Designing a small binder for a peptidylprolyl isomerase

How does a helical protein hold on to a surface that mixes charged side chains, exposed backbone and a few greasy residues? Every polar group it covers loses water and needs a new partner. That is the problem posed by this site on a peptidylprolyl isomerase from Alphaproteobacteria. All structures and binding effects here are computed, and none has been tested experimentally.

Target sequence: MKARFQTECGEFEIRLFLKEAPRTAGYFRDLISKGALDGSFFFRIVGSENASMRKENPIEVIQGGLREEDAQPVAPIAHEPTSQTGLSHKKWTLSTARHGAGETFGSFFICMRDEPELDYGGKRHPDGLGFAAFGEVVSGFETVNRIYERREAEEFLKNQIVITRCALV

Starting binder, 68 residues: NEEEEVSEEARQALEELLLEVVEAVRQGELTPEQLAEFMRRLEALRPKMPPDNPFFKRVEKYLIRLQQ

Computed backbone of the complex, before any changes:
């Protein structure tokens, strides 16, 4: 199953891994089906040169969707670690942002390089459970690169990038 | 109860409003008078949207934050 993002930088499409990560991919499928990502932003971009929040084991990602302060209370979904799903955090992988395991708020990130420290047993999250990968970019890679090139000196963007529409295709 | 469909015209108008607001913020041109006009345009769209439309509510929240 695919979803199309329309952004002010252009369009891209993702595949949702509904068989591998049914809870996490299903959650985002349901958000997308309700138009819940329309009018959201890419609001944080981390590159190696601007990584200030966690300097050890830096990542290269673009992050968008719902922000924690804007999320509705959501019942936790059981965390789907990459050890369970068989997925891994490679370039173009979509994964869910979180504080605790299963605490998603509809915020996602896209890996701009291979990020093994985001997998189960990796060092990025201190609890060692990694992040729940749930999809991958399948078209419009140049759009995703244009978004990444909008990175600023700070990780959180002053000039956020509008997601004008996100829909299942 | 079924969720009401949003007309493409109303959706397009909301999208255009958001893009104009974001551009005004980027250029540092957002005056109290401009912000009030953006709020009036949003309110004109409210009757054309389902009561709990997430896109409308997100634009509304964004504009409210800009008033602060």

The binder meets the target with its first and third helices. Each step swaps binder residues in the running best, and the swaps carry forward only if the variant replaces it.

Would p.Glu15Asp/p.Arg58His strengthen the binder's grip? Glu15, in the first helix, rests on target Thr164. Arg58, in the third, hydrogen-bonds to the backbone of target Ala36 and Asp38 and lies against Gly39 and Ser40. Result: no, the predicted grip is far weaker. No reliable bound arrangement emerges, and either swap could be responsible.

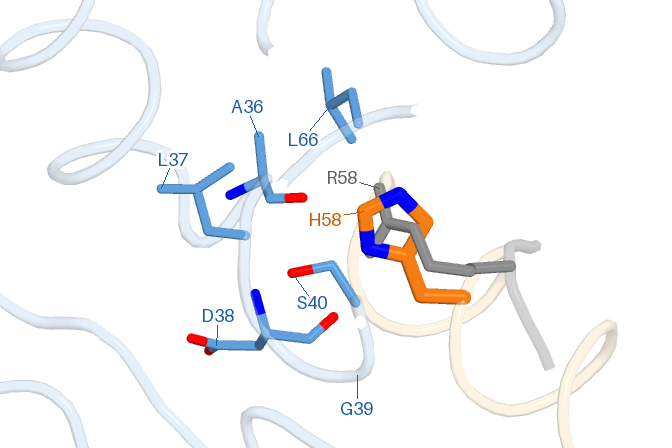
The p.Arg58His swap near target Ala36, Asp38 and Gly39, with the old side chain gray, the new one orange and target residues blue. Dashes in these pictures mark polar contacts in a single prediction; some don't hold up in repeat predictions, and the text doesn't count them.

True or false: p.Phe55Leu makes a weaker binder. Phe55, in the third helix, covers target Asp38 and Gly39. Result: true, by prediction. Leucine keeps Asp38 but loses Gly39, and several other contacts rearrange. A flat ring probably covers the backbone exposed at glycine better.

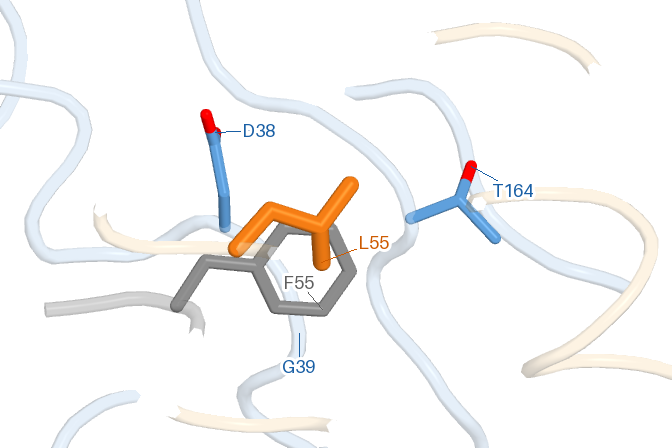
The p.Phe55Leu swap beside target Asp38 and Gly39.

Is p.Arg65Gln likely to strengthen binding? Arg65, late in the third helix, forms a salt bridge with target Asp70. Result: no, modelled binding weakens. The binder shifts, and glutamine meets target Asn159 and Gln160, hydrogen-bonding to the latter's backbone. The lost charge pair may have helped position the helix.

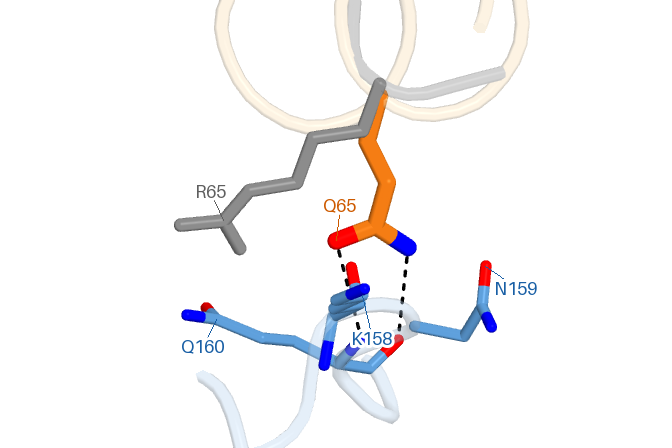
The p.Arg65Gln swap near target Asn159 and Gln160, with the old binder laid onto the new pose.

How does p.Arg11Gly/p.Arg58Leu stack up against the running best? Arg11, in the first helix, pairs with target Asp38 and lies against Arg165, while Arg58 bonds to the target's backbone. Result: far behind in predicted binding. The model cannot place the binder convincingly. Neither new side chain can hydrogen-bond, a plausible cause, though their effects cannot be separated.

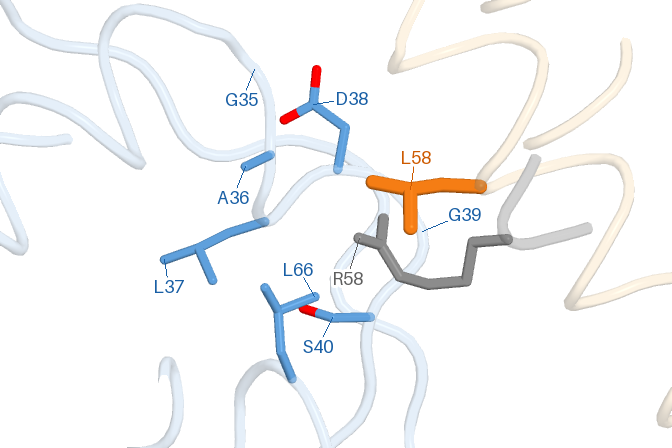
The p.Arg58Leu swap near target Ala36, Asp38 and Gly39.

Would p.Pro54Tyr/p.Lys61Arg tighten the grip? Both sit in the third helix, Pro54 touching target Ala36 and Lys61 pairing with target Asp70. Result: yes, predicted binding strengthens, and this becomes the running best. Tyrosine reaches target Lys34 as well as Ala36, and arginine keeps the salt bridge. Broader packing may help, but neither swap is tested alone.

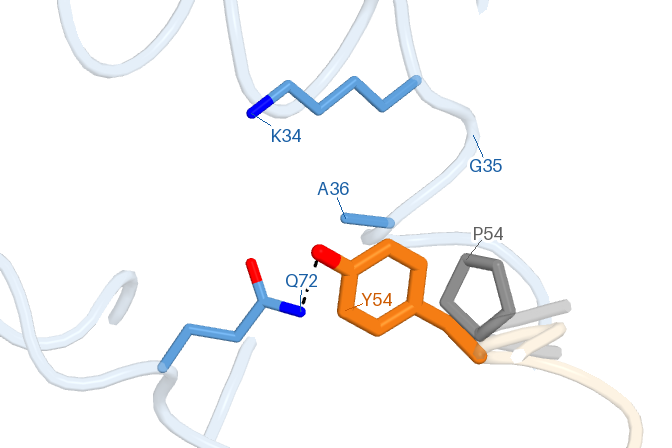
The p.Pro54Tyr swap beside target Lys34, Gly35 and Ala36.

True or false: p.Arg26Leu/p.Phe55Met weakens binding. Arg26, in the first helix, pairs with target Glu8 and bonds to the backbone of Gln160, despite nearby Arg150. Phe55 covers target Asp38 and Gly39. Result: true, and the predicted loss is large. No dependable complex appears. Losing the polar bonds, the ring or both could explain it.

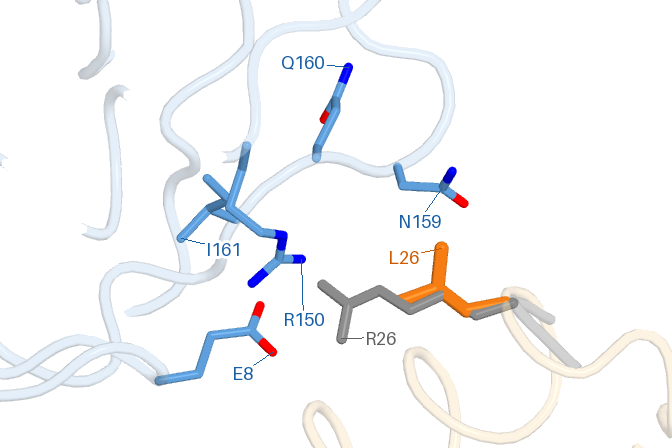
The p.Arg26Leu swap near target Glu8, Arg150 and Gln160, with the variant laid onto the earlier design's pose.

Is p.Arg58Gly likely to improve binding? Arg58 still bonds to the backbone of target Ala36 and Asp38. Result: no, computed binding falls. Glycine makes no lasting target contact. The missing hydrogen bonds probably matter, and glycine may also loosen the helix.

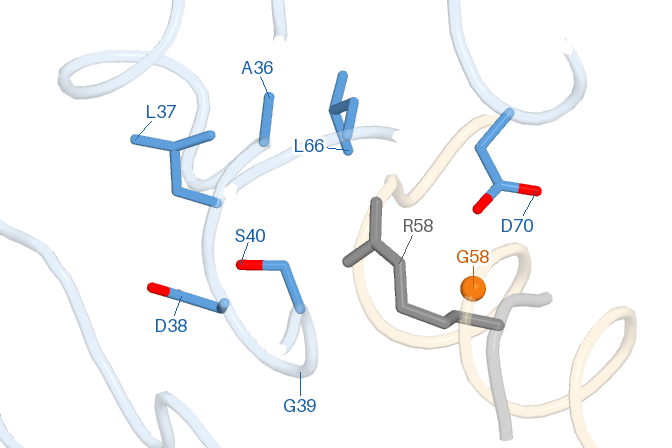
The p.Arg58Gly swap near target Ala36, Asp38 and Gly39.

How does p.Leu19Ile compare with the running best? Leu19, midway along the first helix, nestles against target Val162 and Thr164. Result: behind it in predicted binding. Isoleucine touches the same residues, so the contacts do not explain the drop.

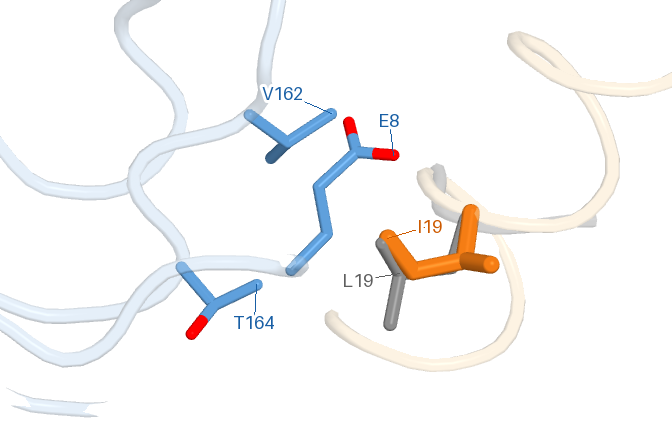
The p.Leu19Ile swap beside target Val162 and Thr164.

Would p.Phe55Pro give a firmer hold? The Phe55 ring lies across target Asp38 and Gly39. Result: no, the modelled hold weakens. Like leucine, proline keeps only Asp38, again suggesting that covering Gly39 matters. Binder Arg11 also loses a hydrogen bond to the backbone of target Thr164.

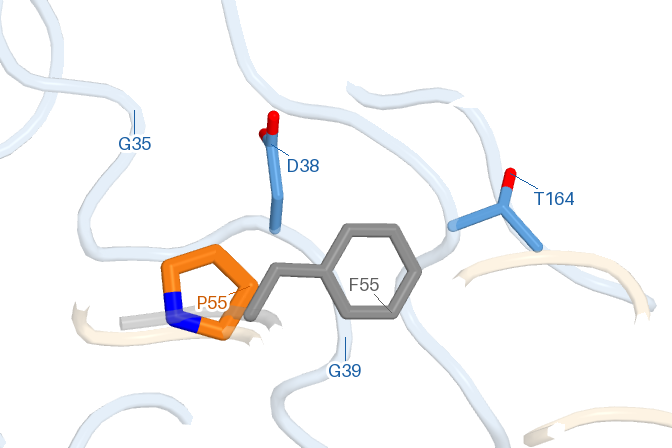
The p.Phe55Pro swap beside target Asp38 and Gly39.

True or false: p.Tyr54Asp/p.Arg65Tyr makes a weaker binder. Tyr54 rests on target Lys34 and Ala36, while Arg65 now only grazes target Glu69. Result: true, far weaker by prediction. The binder finds no credible placement. Together the swaps remove a packing ring and make the helix more negative near an acidic patch, and either change could hurt.

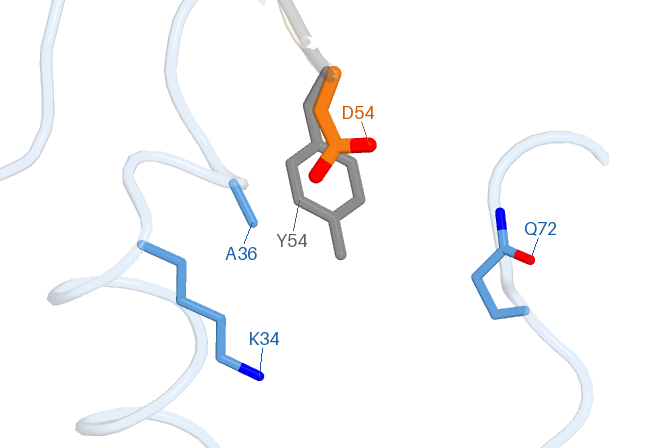
The p.Tyr54Asp swap beside target Lys34 and Ala36.

Is p.Arg26Gly/p.Phe55Tyr likely to strengthen binding? Arg26 holds target Glu8 and the Gln160 backbone, and Phe55 covers target Asp38 and Gly39. Result: no, predicted binding drops sharply. Tyrosine preserves both of the ring's contacts, whereas glycine merely brushes target Asn159. Suspicion falls on losing Arg26, though no variant isolates it.

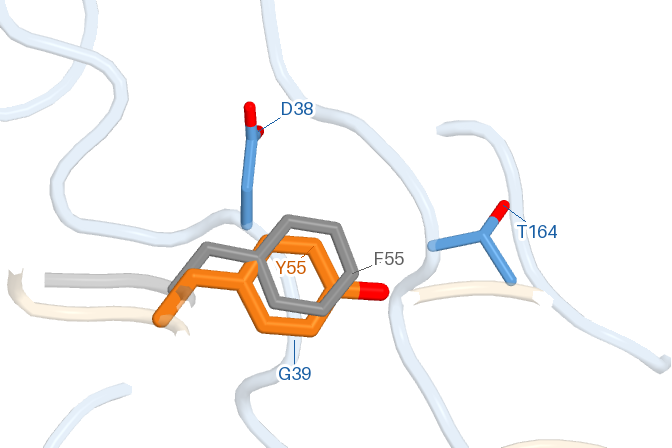
The p.Phe55Tyr swap beside target Asp38 and Gly39.

How does p.Arg58Asn stack up? Arg58 bonds to the backbone of target Ala36 and Asp38 and leans on Gly39 and Ser40. Result: ahead in predicted binding, making it the running best. Asparagine keeps both backbone bonds and the Gly39 contact, though binder Leu19 and Val22 slip off target Val162. A compact amide may supply those bonds with less flexibility to give up than arginine. Glycine and leucine cannot supply them, and histidine's ring may present its donors differently.

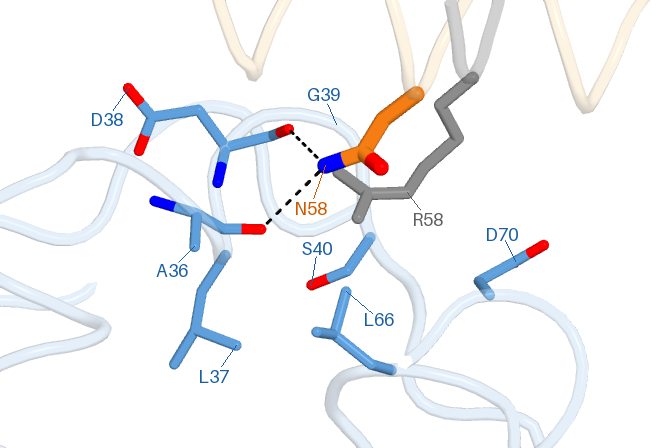
The p.Arg58Asn swap near target Ala36, Asp38 and Gly39.

Would p.Leu63Met strengthen the grip? Leu63, in the third helix, has no regular target partner. Result: no, predicted binding stays roughly where it was. Methionine finds no partner either, and binder Leu19 and Val22 regain target Val162 without evident benefit.

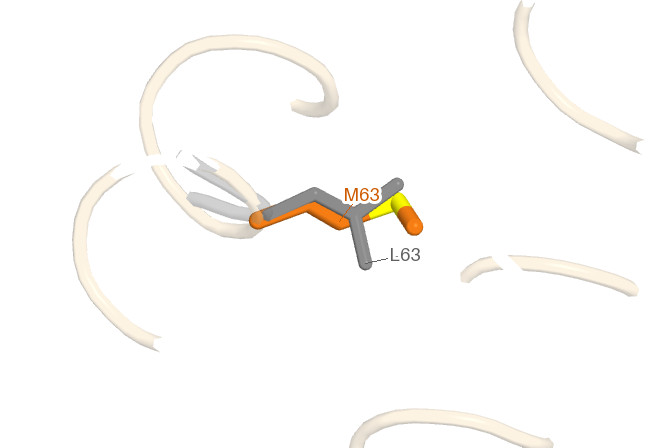
The p.Leu63Met swap, with no target residue close enough to draw.

True or false: p.Glu3Gln/p.Met39Arg weakens binding. Neither Glu3, in the binder's first helix, nor Met39, in its second, engages the target. Result: false; computed binding barely shifts. Both replacements stay off the interface, which probably explains why the added positive charge matters so little.

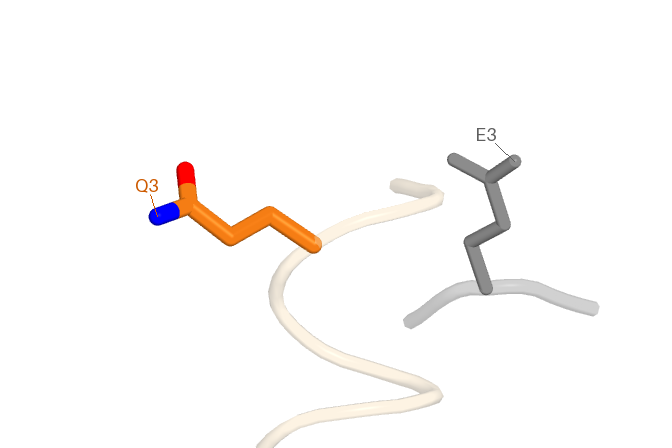
The p.Glu3Gln swap, with the old binder laid onto the new pose and no target residue close enough to draw.

Is p.Val22Ala likely to help? Val22, in the first helix, touches target Phe41. Result: no, the prediction is neutral, and valine stays. Alanine only skims target Val162, and binder Arg26 loses its backbone bond. However, binder Leu18 picks up target Phe41 and Leu19 regains Val162, perhaps compensating.

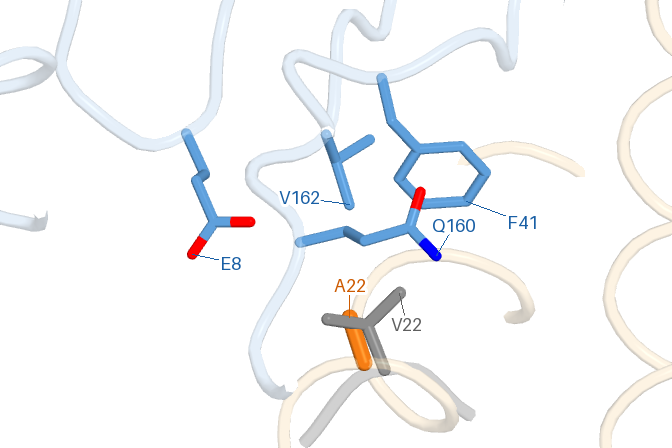
The p.Val22Ala swap near target Phe41 and Val162.

How does p.Glu16Ser/p.Gln27Glu compare with the running best? Both positions are in the first helix, without persistent target contacts. Result: roughly level in predicted binding. The new side chains gain none, so they probably have little to contribute.

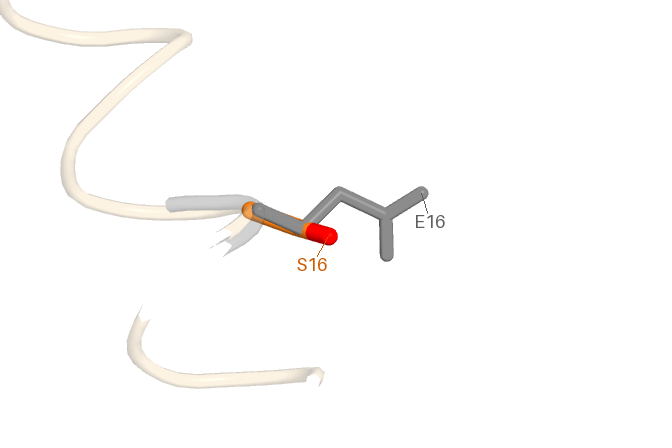
The p.Glu16Ser swap, with no target residue close enough to draw.

Would p.Arg11Glu strengthen the grip? Arg11 pairs with target Asp38, bonds to the Thr164 backbone and lies against Arg165 despite their like charges. Result: no, the predicted grip weakens. Glutamate holds none of these partners. Repulsion from Asp38 and the lost bonds apparently outweigh any attraction to Arg165.

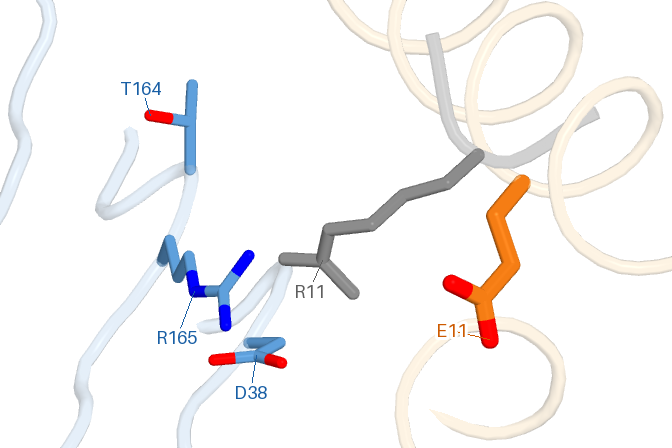
The p.Arg11Glu swap near target Asp38, Thr164 and Arg165.

True or false: p.Arg11Tyr/p.Glu15Gln makes a weaker binder. Arg11 links target Asp38, Thr164 and Arg165, and Glu15 rests on Thr164. Result: true, in the model. Tyrosine hydrogen-bonds to Asp38, and glutamine to the Thr164 backbone. These neutral bonds may not replace a salt bridge, although the swaps are not separated.

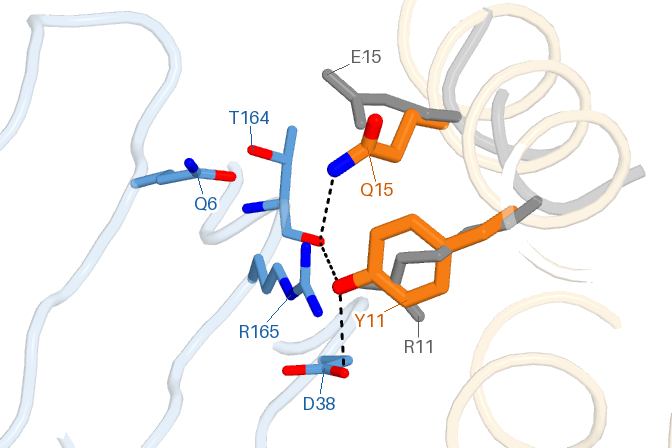
The p.Arg11Tyr/p.Glu15Gln swaps near target Asp38, Thr164 and Arg165.

The best design overall carries p.Pro54Tyr/p.Arg58Asn/p.Lys61Arg. It is predicted to bind far better than the start, with a confidently modelled interface.

Final sequence: NEEEEVSEEARQALEELLLEVVEAVRQGELTPEQLAEFMRRLEALRPKMPPDNYFFKNVERYLIRLQQ

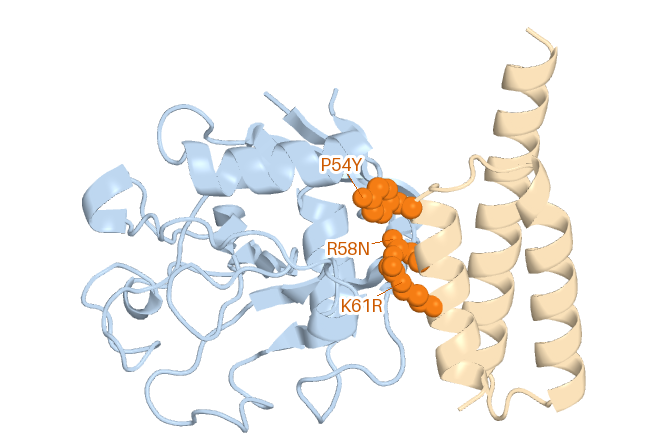
The final complex, with the target pale blue, the binder pale orange and side chains that differ from the start as orange spheres.

So what does this target want? Along its stretch from Lys34 to Gly39, the predictions favor a ring at binder position 55 and a compact hydrogen-bond donor, asparagine, at 58. Tyrosine at 54 and arginine at 61 are favored as a pair. They also favor binder arginines facing target acids: Arg11 at Asp38, Arg65 at Glu69 and Asp70, and, on evidence from paired swaps only, Arg26 at Glu8.

Between these polar anchors, binder Leu18, Leu19, Val22 and Tyr62 cover target Phe41, Val162 and Thr164. Leucine is preferred to isoleucine at 19, position 22 tolerates alanine, and 18 and 62 are untested. The predictions argue against an acid at 11, leucine or proline at 55, glycine at 58 and glutamine at 65, while the swaps tried away from the interface offer no expected gain.